A cysteine, set among the charged side chains of a helix, is the most distinctive residue of this site. The target is a MarR family DNA-binding transcriptional regulator from Actinomycetota, and the binder is a helical minibinder of 86 residues.

Target sequence: MTGDRDERALIAEWRDILAVHARTACEIDRALHRYGLGASDFEVLDVLAGGDAEDGCTFRVQELADRVHLSQSALSRLVARLEKEGLVDRGICSEDRRGVRVAITADGRARYDEARPSHRAVLERMLPKGALVKS

Starting binder: SEELERYVDFALRVVSEIYDGPEEILERLESEIRAAGEEFLASGTMESAARFRRKVMAIAREAGDYAAKQLRHLEPLFEMLAEELQ

Structure prediction before any mutation:
């Protein structure tokens, strides 16, 4: 055995962080259900709304999948659902002839703006700020 | 009722997010979750919630070969459901 008490405390703290992350995602789902959004739906909209179109495009599907921590297949299904609801559009950027890109629509931005205060309130309540970390 | 229906929706979303195989298989898995959800919603008891949980967990394992990481979101979901039914 290592015998180091700091090591055991460190691992326990890490496991607490993982638990907080998982419960927070569920609380976000609960809070956003009335807006017709799940936690992953909102995260996609948040990334798209925060990514300015510096080159007239926002994100390739691959880049988006990495940022929201989904497989490409799972993200494609999620994007298809959001597209059916009119919240995002898929298209091809002029600079990337091969890649499919995803952009938020005006309706998607409106839904995002409506849900964002509830999402942030869950984060404010759930994320460690001294309750889970020593002062 | 309406508040309990969201737990079926959450389970469907989680399974869709962890699944990485052919779409026709996912459609079958989603159909099985919906059927188990209908049984749960008809009674809304702790016992029916436990049966629903067992079915969803079995389906989620079939859907995702990995996945302590992906499956961990289902445990908090069912803790929240149990809180709601208490």
């Amino acid at each position: 055995m290592t015998g180091d008490r700091d090591e055991r405390a460190l691992i326990a703290e890490w496991r607490d962080i993982l638990a907080v992350h998982a419960r927070t995602a569920c609380e976000i789902d609960r809070a956003l259900h009335r807006y017709g959004l799940g936690a992953s739906d909102f995260e996609v909209l948040d990334v798209l709304a925060g990514g300015d179109a510096e080159d007239g495009c926002t994100f390739r599907v691959q880049e988006l999948a990495d940022r929201v921590h989904l497989s490409q297949s799972a993200l494609s299904r999620l994007v298809a659902r959001l597209e059916k609801e009119g919240l995002v559009d898929r298209g091809i950027c002029s600079e990337d002839r091969r890649g499919v890109r995803v952009a938020i629509t005006a309706d998607g931005r409106a839904r995002y703006d409506e849900a964002r205060p509830s999402h942030r309130a869950v984060l404010e309540r759930m994320l460690p700020k001294g309750a889970l970390v020593k002062s | 009722s309406e508040e309990l229906e969201r737990y079926v929706d959450f389970a469907l979303r989680v399974v869709s997010e962890i699944y990485d195989g052919p779409e026709e298989i996912l459609e079958r898995l989603e159909s099985e979750i919906r059927a188990a959800g209908e049984e749960f919603l008809a009674s809304g008891t702790m016992e029916s919630a436990a049966r629903f949980r067992r079915k969803v967990m079995a389906i989620a394992r079939e859907a995702g070969d990995y996945a302590a990481k992906q499956l961990r979101h289902l445990e908090p979901l069912f803790e929240m459901l149990a809180e709601e039914l208490q």

All structures and binding effects here are predicted by a model, so experiments might show something different. Each variant is made from the current lead and compared with it, beginning with the starting binder, for which the model finds no reliable placement on the target.

## Variant 1: R6A/S16D

R6A/S16D, in binder helix 1, comes out behind in the prediction. Trimming an arginine to alanine and adding an aspartate makes the helix more negative. Neither this variant nor the start docks convincingly, so contacts cannot explain the loss.

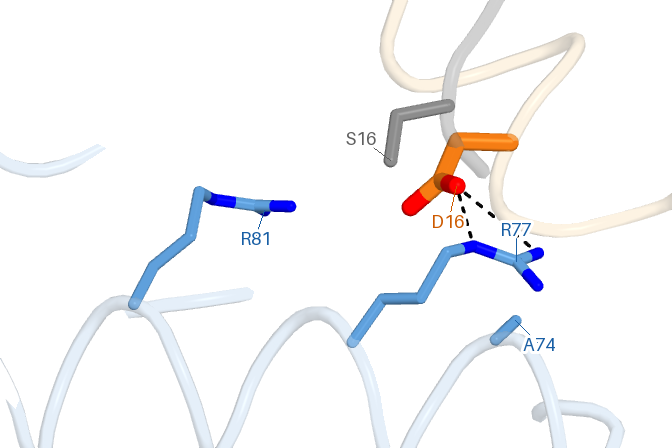
S16D near target Ala74, Arg77 and Arg81, with the old side chain in gray, the new one in orange and target residues in blue. Here and below, any dashes link polar atoms that lie close in one sampled model; the discussion ignores those that don't recur across predictions.

## Variant 2: S16Y

With S16Y, predicted affinity decreases. A bulky phenol replaces the small hydroxyl side chain on helix 1, but the binder's position remains uncertain, and the cause of the decline is unclear.

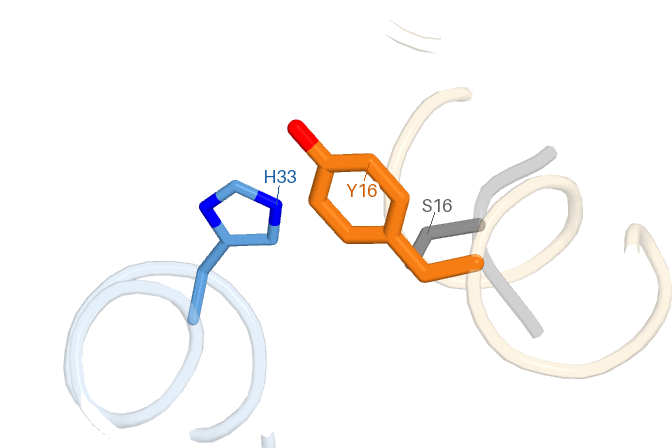
S16Y beside target His33, with the old binder laid onto the new pose.

## Variant 3: E17L

E17L is predicted to impair binding. Leucine removes a negative charge from helix 1 and offers hydrophobic surface instead, yet no dependable interface emerges. The binder keeps Glu17.

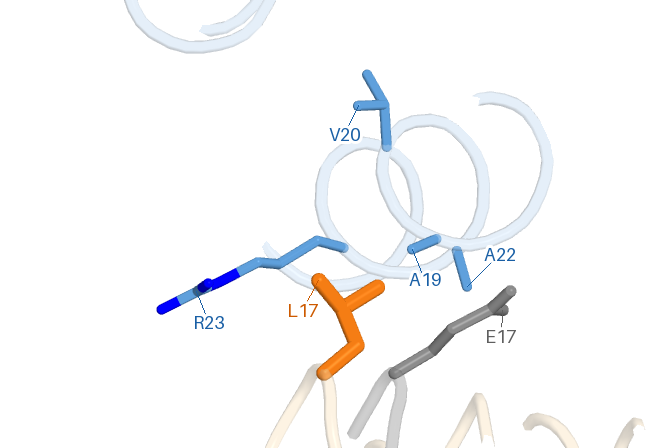
E17L near target Ala19, Val20, Ala22 and Arg23, with the old binder superimposed on the new pose.

## Variant 4: H73F

The predicted effect of H73F, on binder helix 4, is negative. A polar ring gives way to a larger, nonpolar one. With the docking unresolved before and after, no particular contact can be blamed.

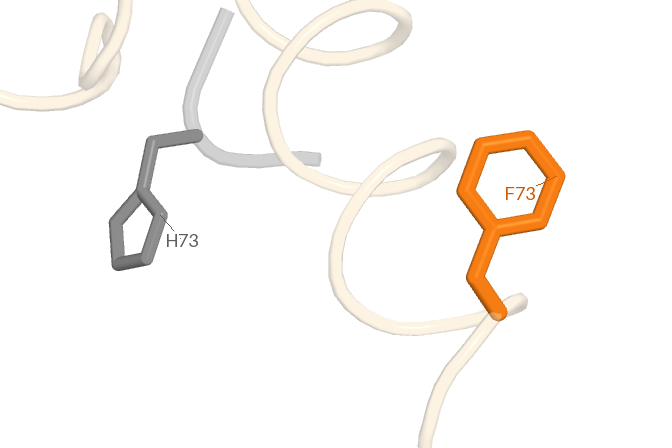
H73F with the old binder laid onto the new pose and no target residue close enough to draw.

## Variant 5: R13V/S16D

Predicted affinity decreases for R13V/S16D. Helix 1 again loses a positive charge and gains a negative one, and both new residues are generally poor helix formers. Either feature could matter, but the modelled complex is too uncertain to tell.

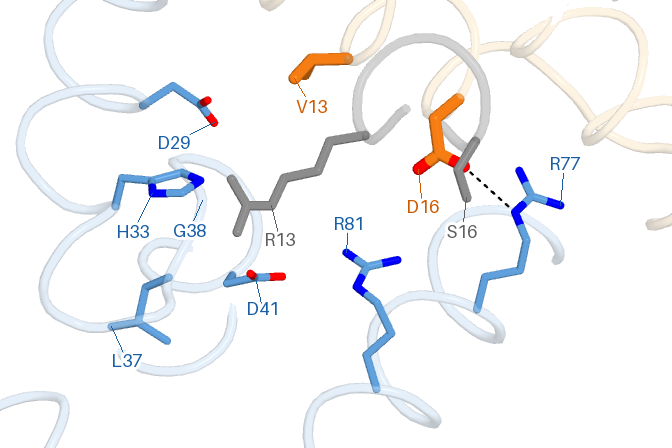
R13V/S16D with target residues including Asp29, Gly38, Asp41, Arg77 and Arg81.

## Variant 6: F10L/R13E

F10L/R13E falls behind the start in the prediction. It takes an aromatic ring off helix 1 and reverses a charge one turn away. There is still no trustworthy interface to interpret, and the starting binder remains the current lead.

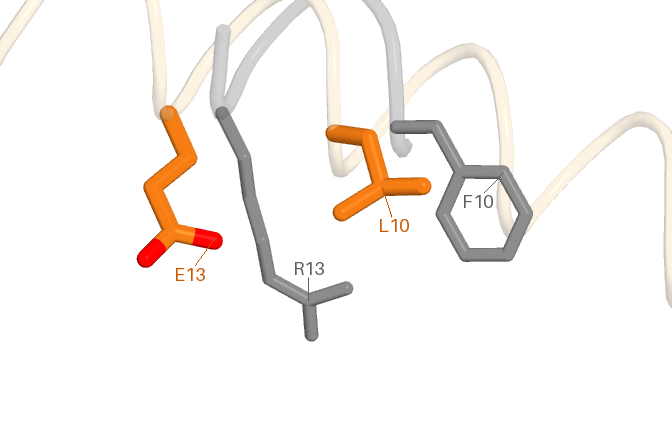
F10L/R13E with the old binder overlaid on the new pose and no target residue within drawing range.

## Variant 7: R6W/Y7F

R6W/Y7F is predicted to improve binding greatly. For the first time, the binder takes up a well-defined position. Its Trp6 lies against target Cys26, Asp29, Arg30 and His33 and forms a hydrogen bond to Asp29, while its Phe7 makes no consistent contact with the target.

Tryptophan appears to suit this patch because it pairs a broad, flat face with an NH that can donate to a carboxylate. The former arginine may also have been unwelcome near target Arg30. The contacts point toward Trp6, although the mutations arrive together and their shares are not separated. Both are carried forward in the current lead.

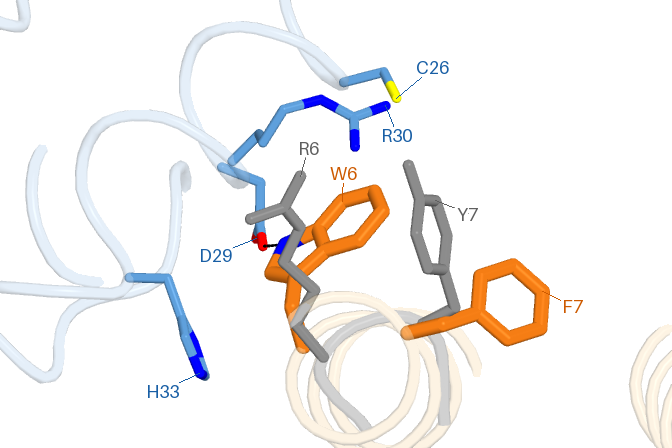
R6W/Y7F with target Cys26, Asp29, Arg30 and His33.

## Variant 8: W6F

With W6F, predicted affinity decreases sharply. Binder Phe6 still rests on target Asp29, Arg30 and His33, but it no longer reaches Cys26 and has no ring NH to bond with Asp29. The salt bridge from binder Glu3 to target Arg30 also disappears.

New contacts elsewhere do not make up the difference: binder Pro76 meets target Ala22 and Arg23, and binder Leu77 meets Cys26. An aromatic ring alone seems insufficient at position 6, where the indole's reach and hydrogen bond probably matter.

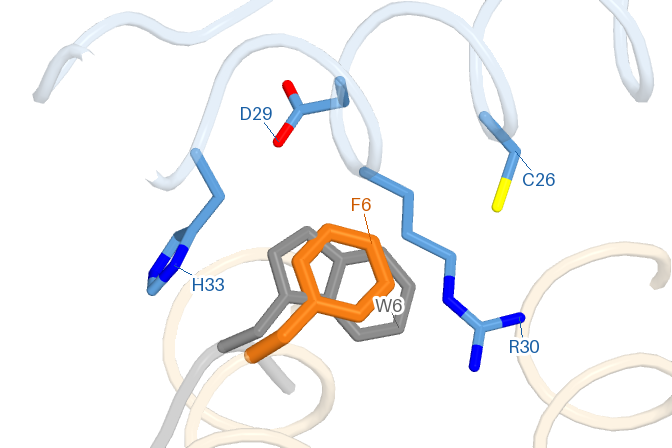
W6F against target Cys26, Asp29, Arg30 and His33.

## Variant 9: L26P

L26P comes out far behind in the prediction. In the current lead, Leu26 on binder helix 2 leans against target Arg77. With proline there, the binder as a whole loses its defined placement. Proline lacks the backbone NH that a helix uses for hydrogen bonding, so the damage may extend beyond the lost contact to the binder's own fold.

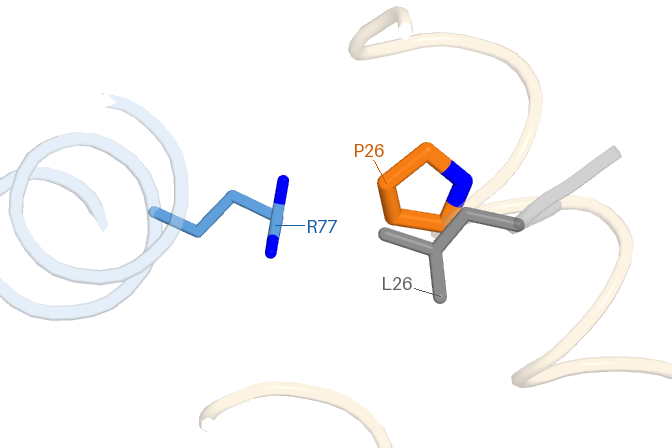
L26P beside target Arg77.

## Variant 10: F10Y

F10Y has a negative predicted effect. Either ring at this helix 1 position touches target Cys26 and Asp29, and the added hydroxyl gains no hydrogen bond to the target. Meanwhile, binder Glu3 loses its salt bridge with target Arg30. A plausible reading is that the hydroxyl is costly to accommodate where a plain ring already fits.

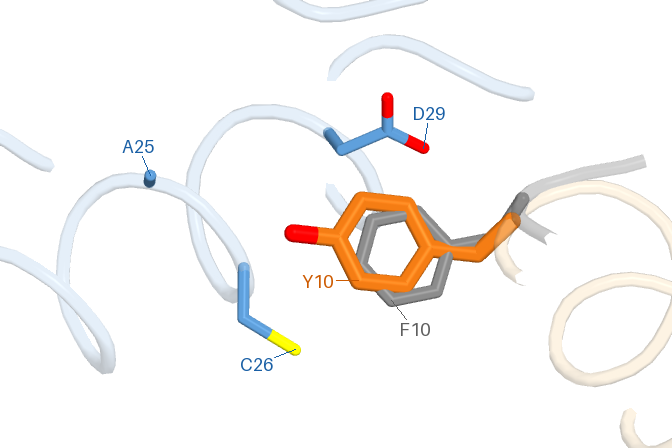
F10Y with target Ala25, Cys26 and Asp29.

## Variant 11: F10I/R13K

F10I/R13K is predicted to impair binding severely. Binder Ile10 keeps contact with target Asp29 but gives up Cys26. Binder Arg13 had formed a salt bridge with Asp29 and rested on target Gly38, whereas Lys13 pairs with target Asp41 and comes close to the like charge of target Arg81.

The binder also shifts. Its Pro76 now meets target Ala22, Arg23 and Cys26, but its Trp6 loses the Cys26 contact and the hydrogen bond to Asp29, and its Glu3 parts from target Arg30. Preserving hydrophobicity and charge seems not to be enough when side-chain shape changes, though neither mutation can be singled out.

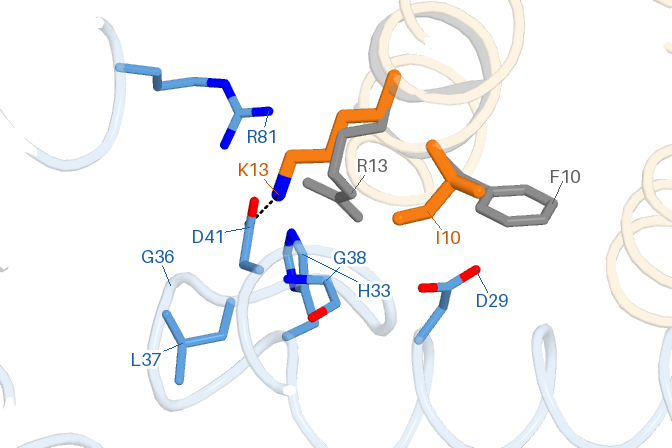
F10I/R13K with target residues including Asp29, Gly38, Asp41 and Arg81.

## Variant 12: P76V

Predicted affinity increases greatly with P76V. Pro76, on binder helix 4, has no lasting contact with the target, whereas Val76 settles against target Ala22, Arg23 and Cys26. The binder moves, and other residues join the interface: its Phe7 reaches target Arg30, its His73 meets Ala22, and its Met80 meets Arg23.

Valine's compact, nonpolar side chain plausibly suits a surface made of alanine, cysteine and the aliphatic stem of an arginine. Removing proline also restores a backbone NH, which may let helix 4 lie more regularly along the target. P76V joins R6W/Y7F in the current lead.

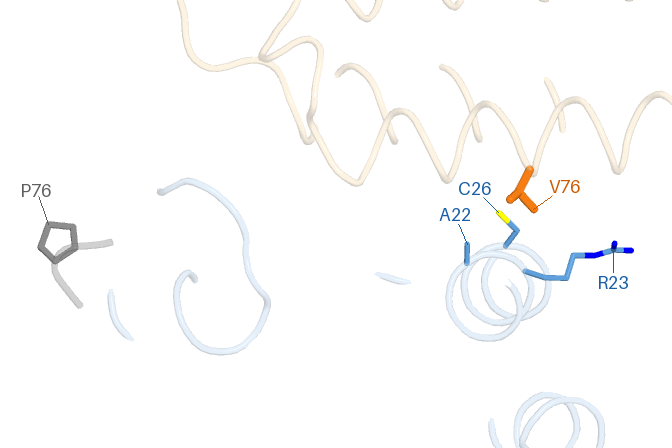
P76V with target Ala22, Arg23 and Cys26, the old binder laid onto the new pose.

## Variant 13: E2D/F10Y

The predicted effect of E2D/F10Y is strongly negative. Binder position 2 has no persistent target contact as either glutamate or aspartate, and Tyr10 touches target Cys26 and Asp29 just as Phe10 does. These contacts do not explain so large a drop. F10Y alone was unfavorable on an earlier lead, so the extra loss could reflect E2D, the changed background, or both.

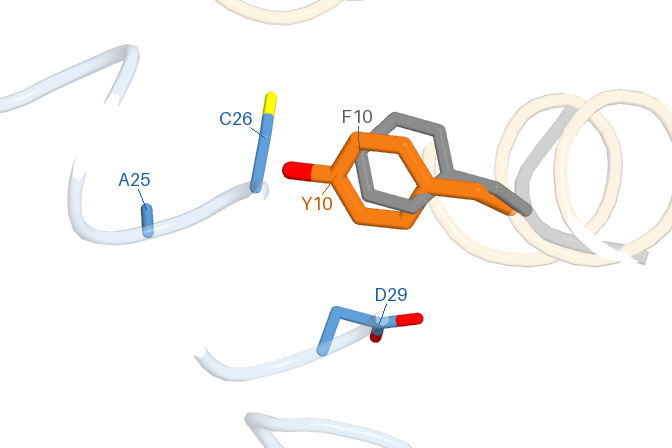
F10Y near target Ala25, Cys26 and Asp29.

## Variant 14: S16D

S16D, now on its own, comes out behind in the prediction. Binder Ser16 holds target Arg77 through both side-chain and backbone hydrogen bonding. Asp16 keeps the backbone bond, lies against Arg77, and trades the other hydrogen bond for salt bridges with target Arg77 and Arg81.

The charges look complementary, so the contacts alone do not account for the result. Perhaps the ion pairs fail to repay the cost of stripping water from a carboxylate, or aspartate sits less comfortably in the helix. Ser16 stays.

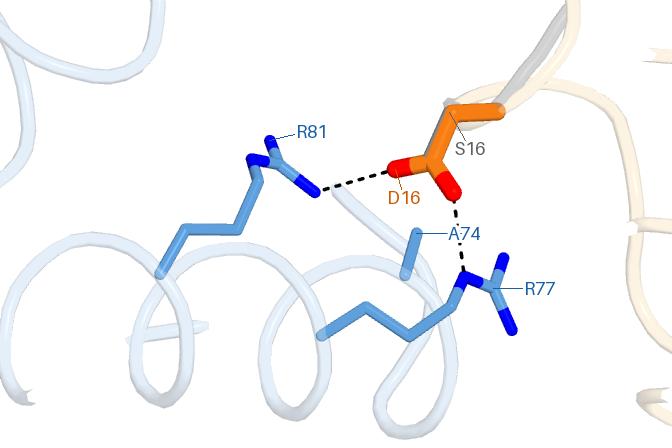
S16D with target Ala74, Arg77 and Arg81.

## Variant 15: F10Y/R72L

F10Y/R72L leaves predicted affinity essentially unchanged. Binder Tyr10 again keeps the contacts with target Cys26 and Asp29. On helix 4, Arg72 only grazes target Ala22, while Leu72 makes nonpolar contact with both Leu18 and Ala22 of the target.

Since the other variants containing F10Y fall behind, the leucine may be offsetting a cost of the tyrosine. R72L is not tested alone, so this remains an inference, and neither mutation is kept.

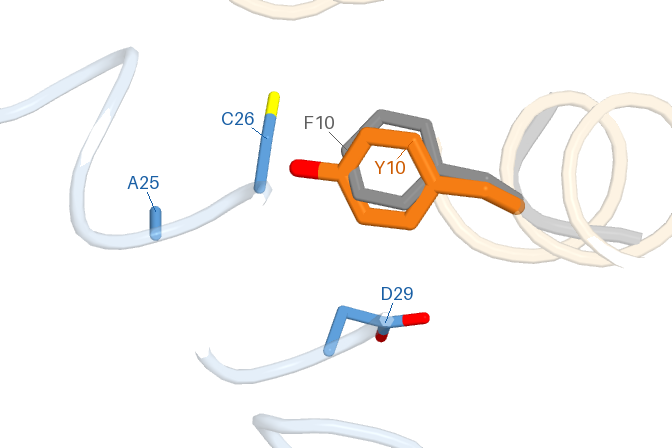
F10Y alongside target Ala25, Cys26 and Asp29.

## Variant 16: E17F

With E17F, predicted affinity decreases steeply. Binder Glu17 forms a hydrogen bond to target Ser40 and lies along target Leu70. Phe17 touches both and extends to target Leu78, but its ring cannot replace the hydrogen bond. The wider nonpolar contact is apparently a poor trade. E17L also fell behind in the starting binder, which is consistent with a preference for a polar side chain here.

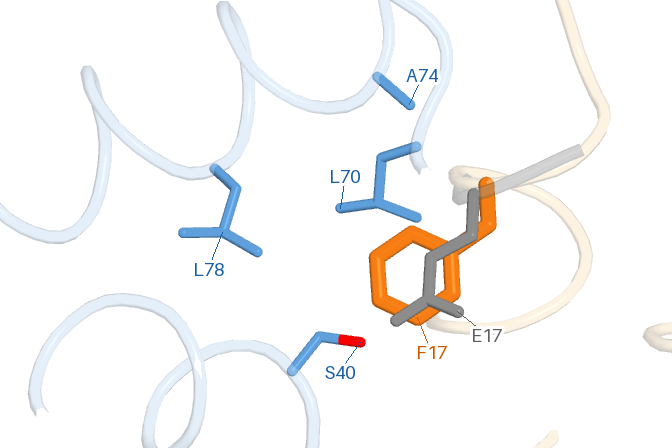
E17F among target Ser40, Leu70, Ala74 and Leu78.

## Variant 17: M80R

M80R is predicted to impair binding by a wide margin. Met80, on binder helix 4, spreads across target Arg23, Cys26 and Glu27. Arg80 gains a salt bridge with Glu27, but it abandons that packing and presses against the like-charged target Arg30.

Other contacts suffer too. Binder Trp6 loses its packing against target Asp29, binder Phe7 leaves Arg30, and the salt bridge from binder Glu83 to target Arg23 breaks. The likely explanation is that a positive charge is poorly tolerated between the target's arginines, even with a glutamate available as a partner. Met80 is retained.

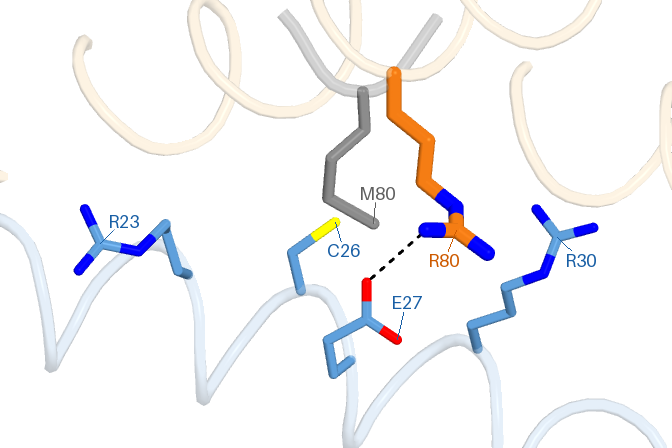
M80R with target Arg23, Cys26, Glu27 and Arg30.

## The final design

The best design overall is variant 12, which carries R6W/Y7F/P76V. It comes out far ahead of the start in the prediction, and its interface is modelled with confidence.

Final binder: SEELEWFVDFALRVVSEIYDGPEEILERLESEIRAAGEEFLASGTMESAARFRRKVMAIAREAGDYAAKQLRHLEVLFEMLAEELQ

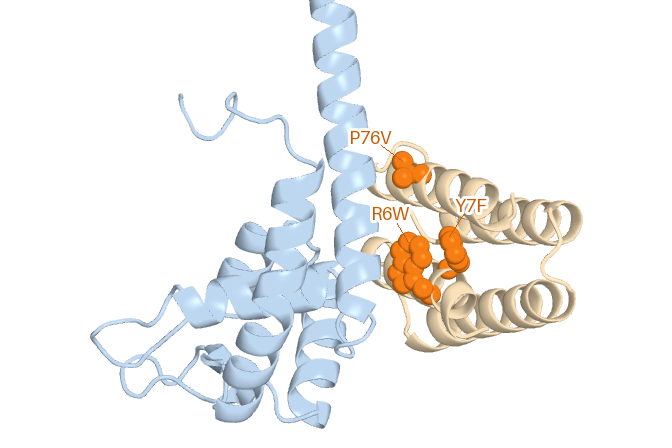
The whole final complex, with the target in pale blue, the binder in pale orange and the side chains that differ from the start as orange spheres.

## What this target wants

The predictions favor a binder whose helices 1 and 4 cover the target helix from Ala22 to His33, with nonpolar side chains gathered around Cys26. On helix 1, they favor tryptophan at position 6, lying on target Asp29, Arg30 and His33 and donating a hydrogen bond to Asp29. Binder Phe10 covers Cys26 and Asp29, and binder Phe7 rests on Arg30. On helix 4, a compact valine at 76 and a flexible, uncharged methionine at 80 flank the cysteine, with His73 against target Ala22.

Polar contacts surround this center. Binder Arg13 pairs with target Asp29, and the predictions prefer a small, neutral hydroxyl at 16 for target Arg77 and a glutamate at 17 for target Ser40. Binder Leu26 and a backbone hydrogen bond involving binder Tyr19 also engage Arg77. Binder Asp9, Asp20, Glu83 and Glu84 meet target His33, Ser73, Arg23 and Arg30 respectively, though no variant tests their importance.

The predictions disfavor proline at binder positions 26 and 76, a smaller ring at 6, an added hydroxyl at 10, and the combined replacement of Phe10 and Arg13. They also disfavor a hydrophobic residue at 17, aspartate at 16 and arginine at 80. At these last positions, keeping the existing hydrogen bonds and packing is predicted to serve better than gaining a salt bridge or more nonpolar contact.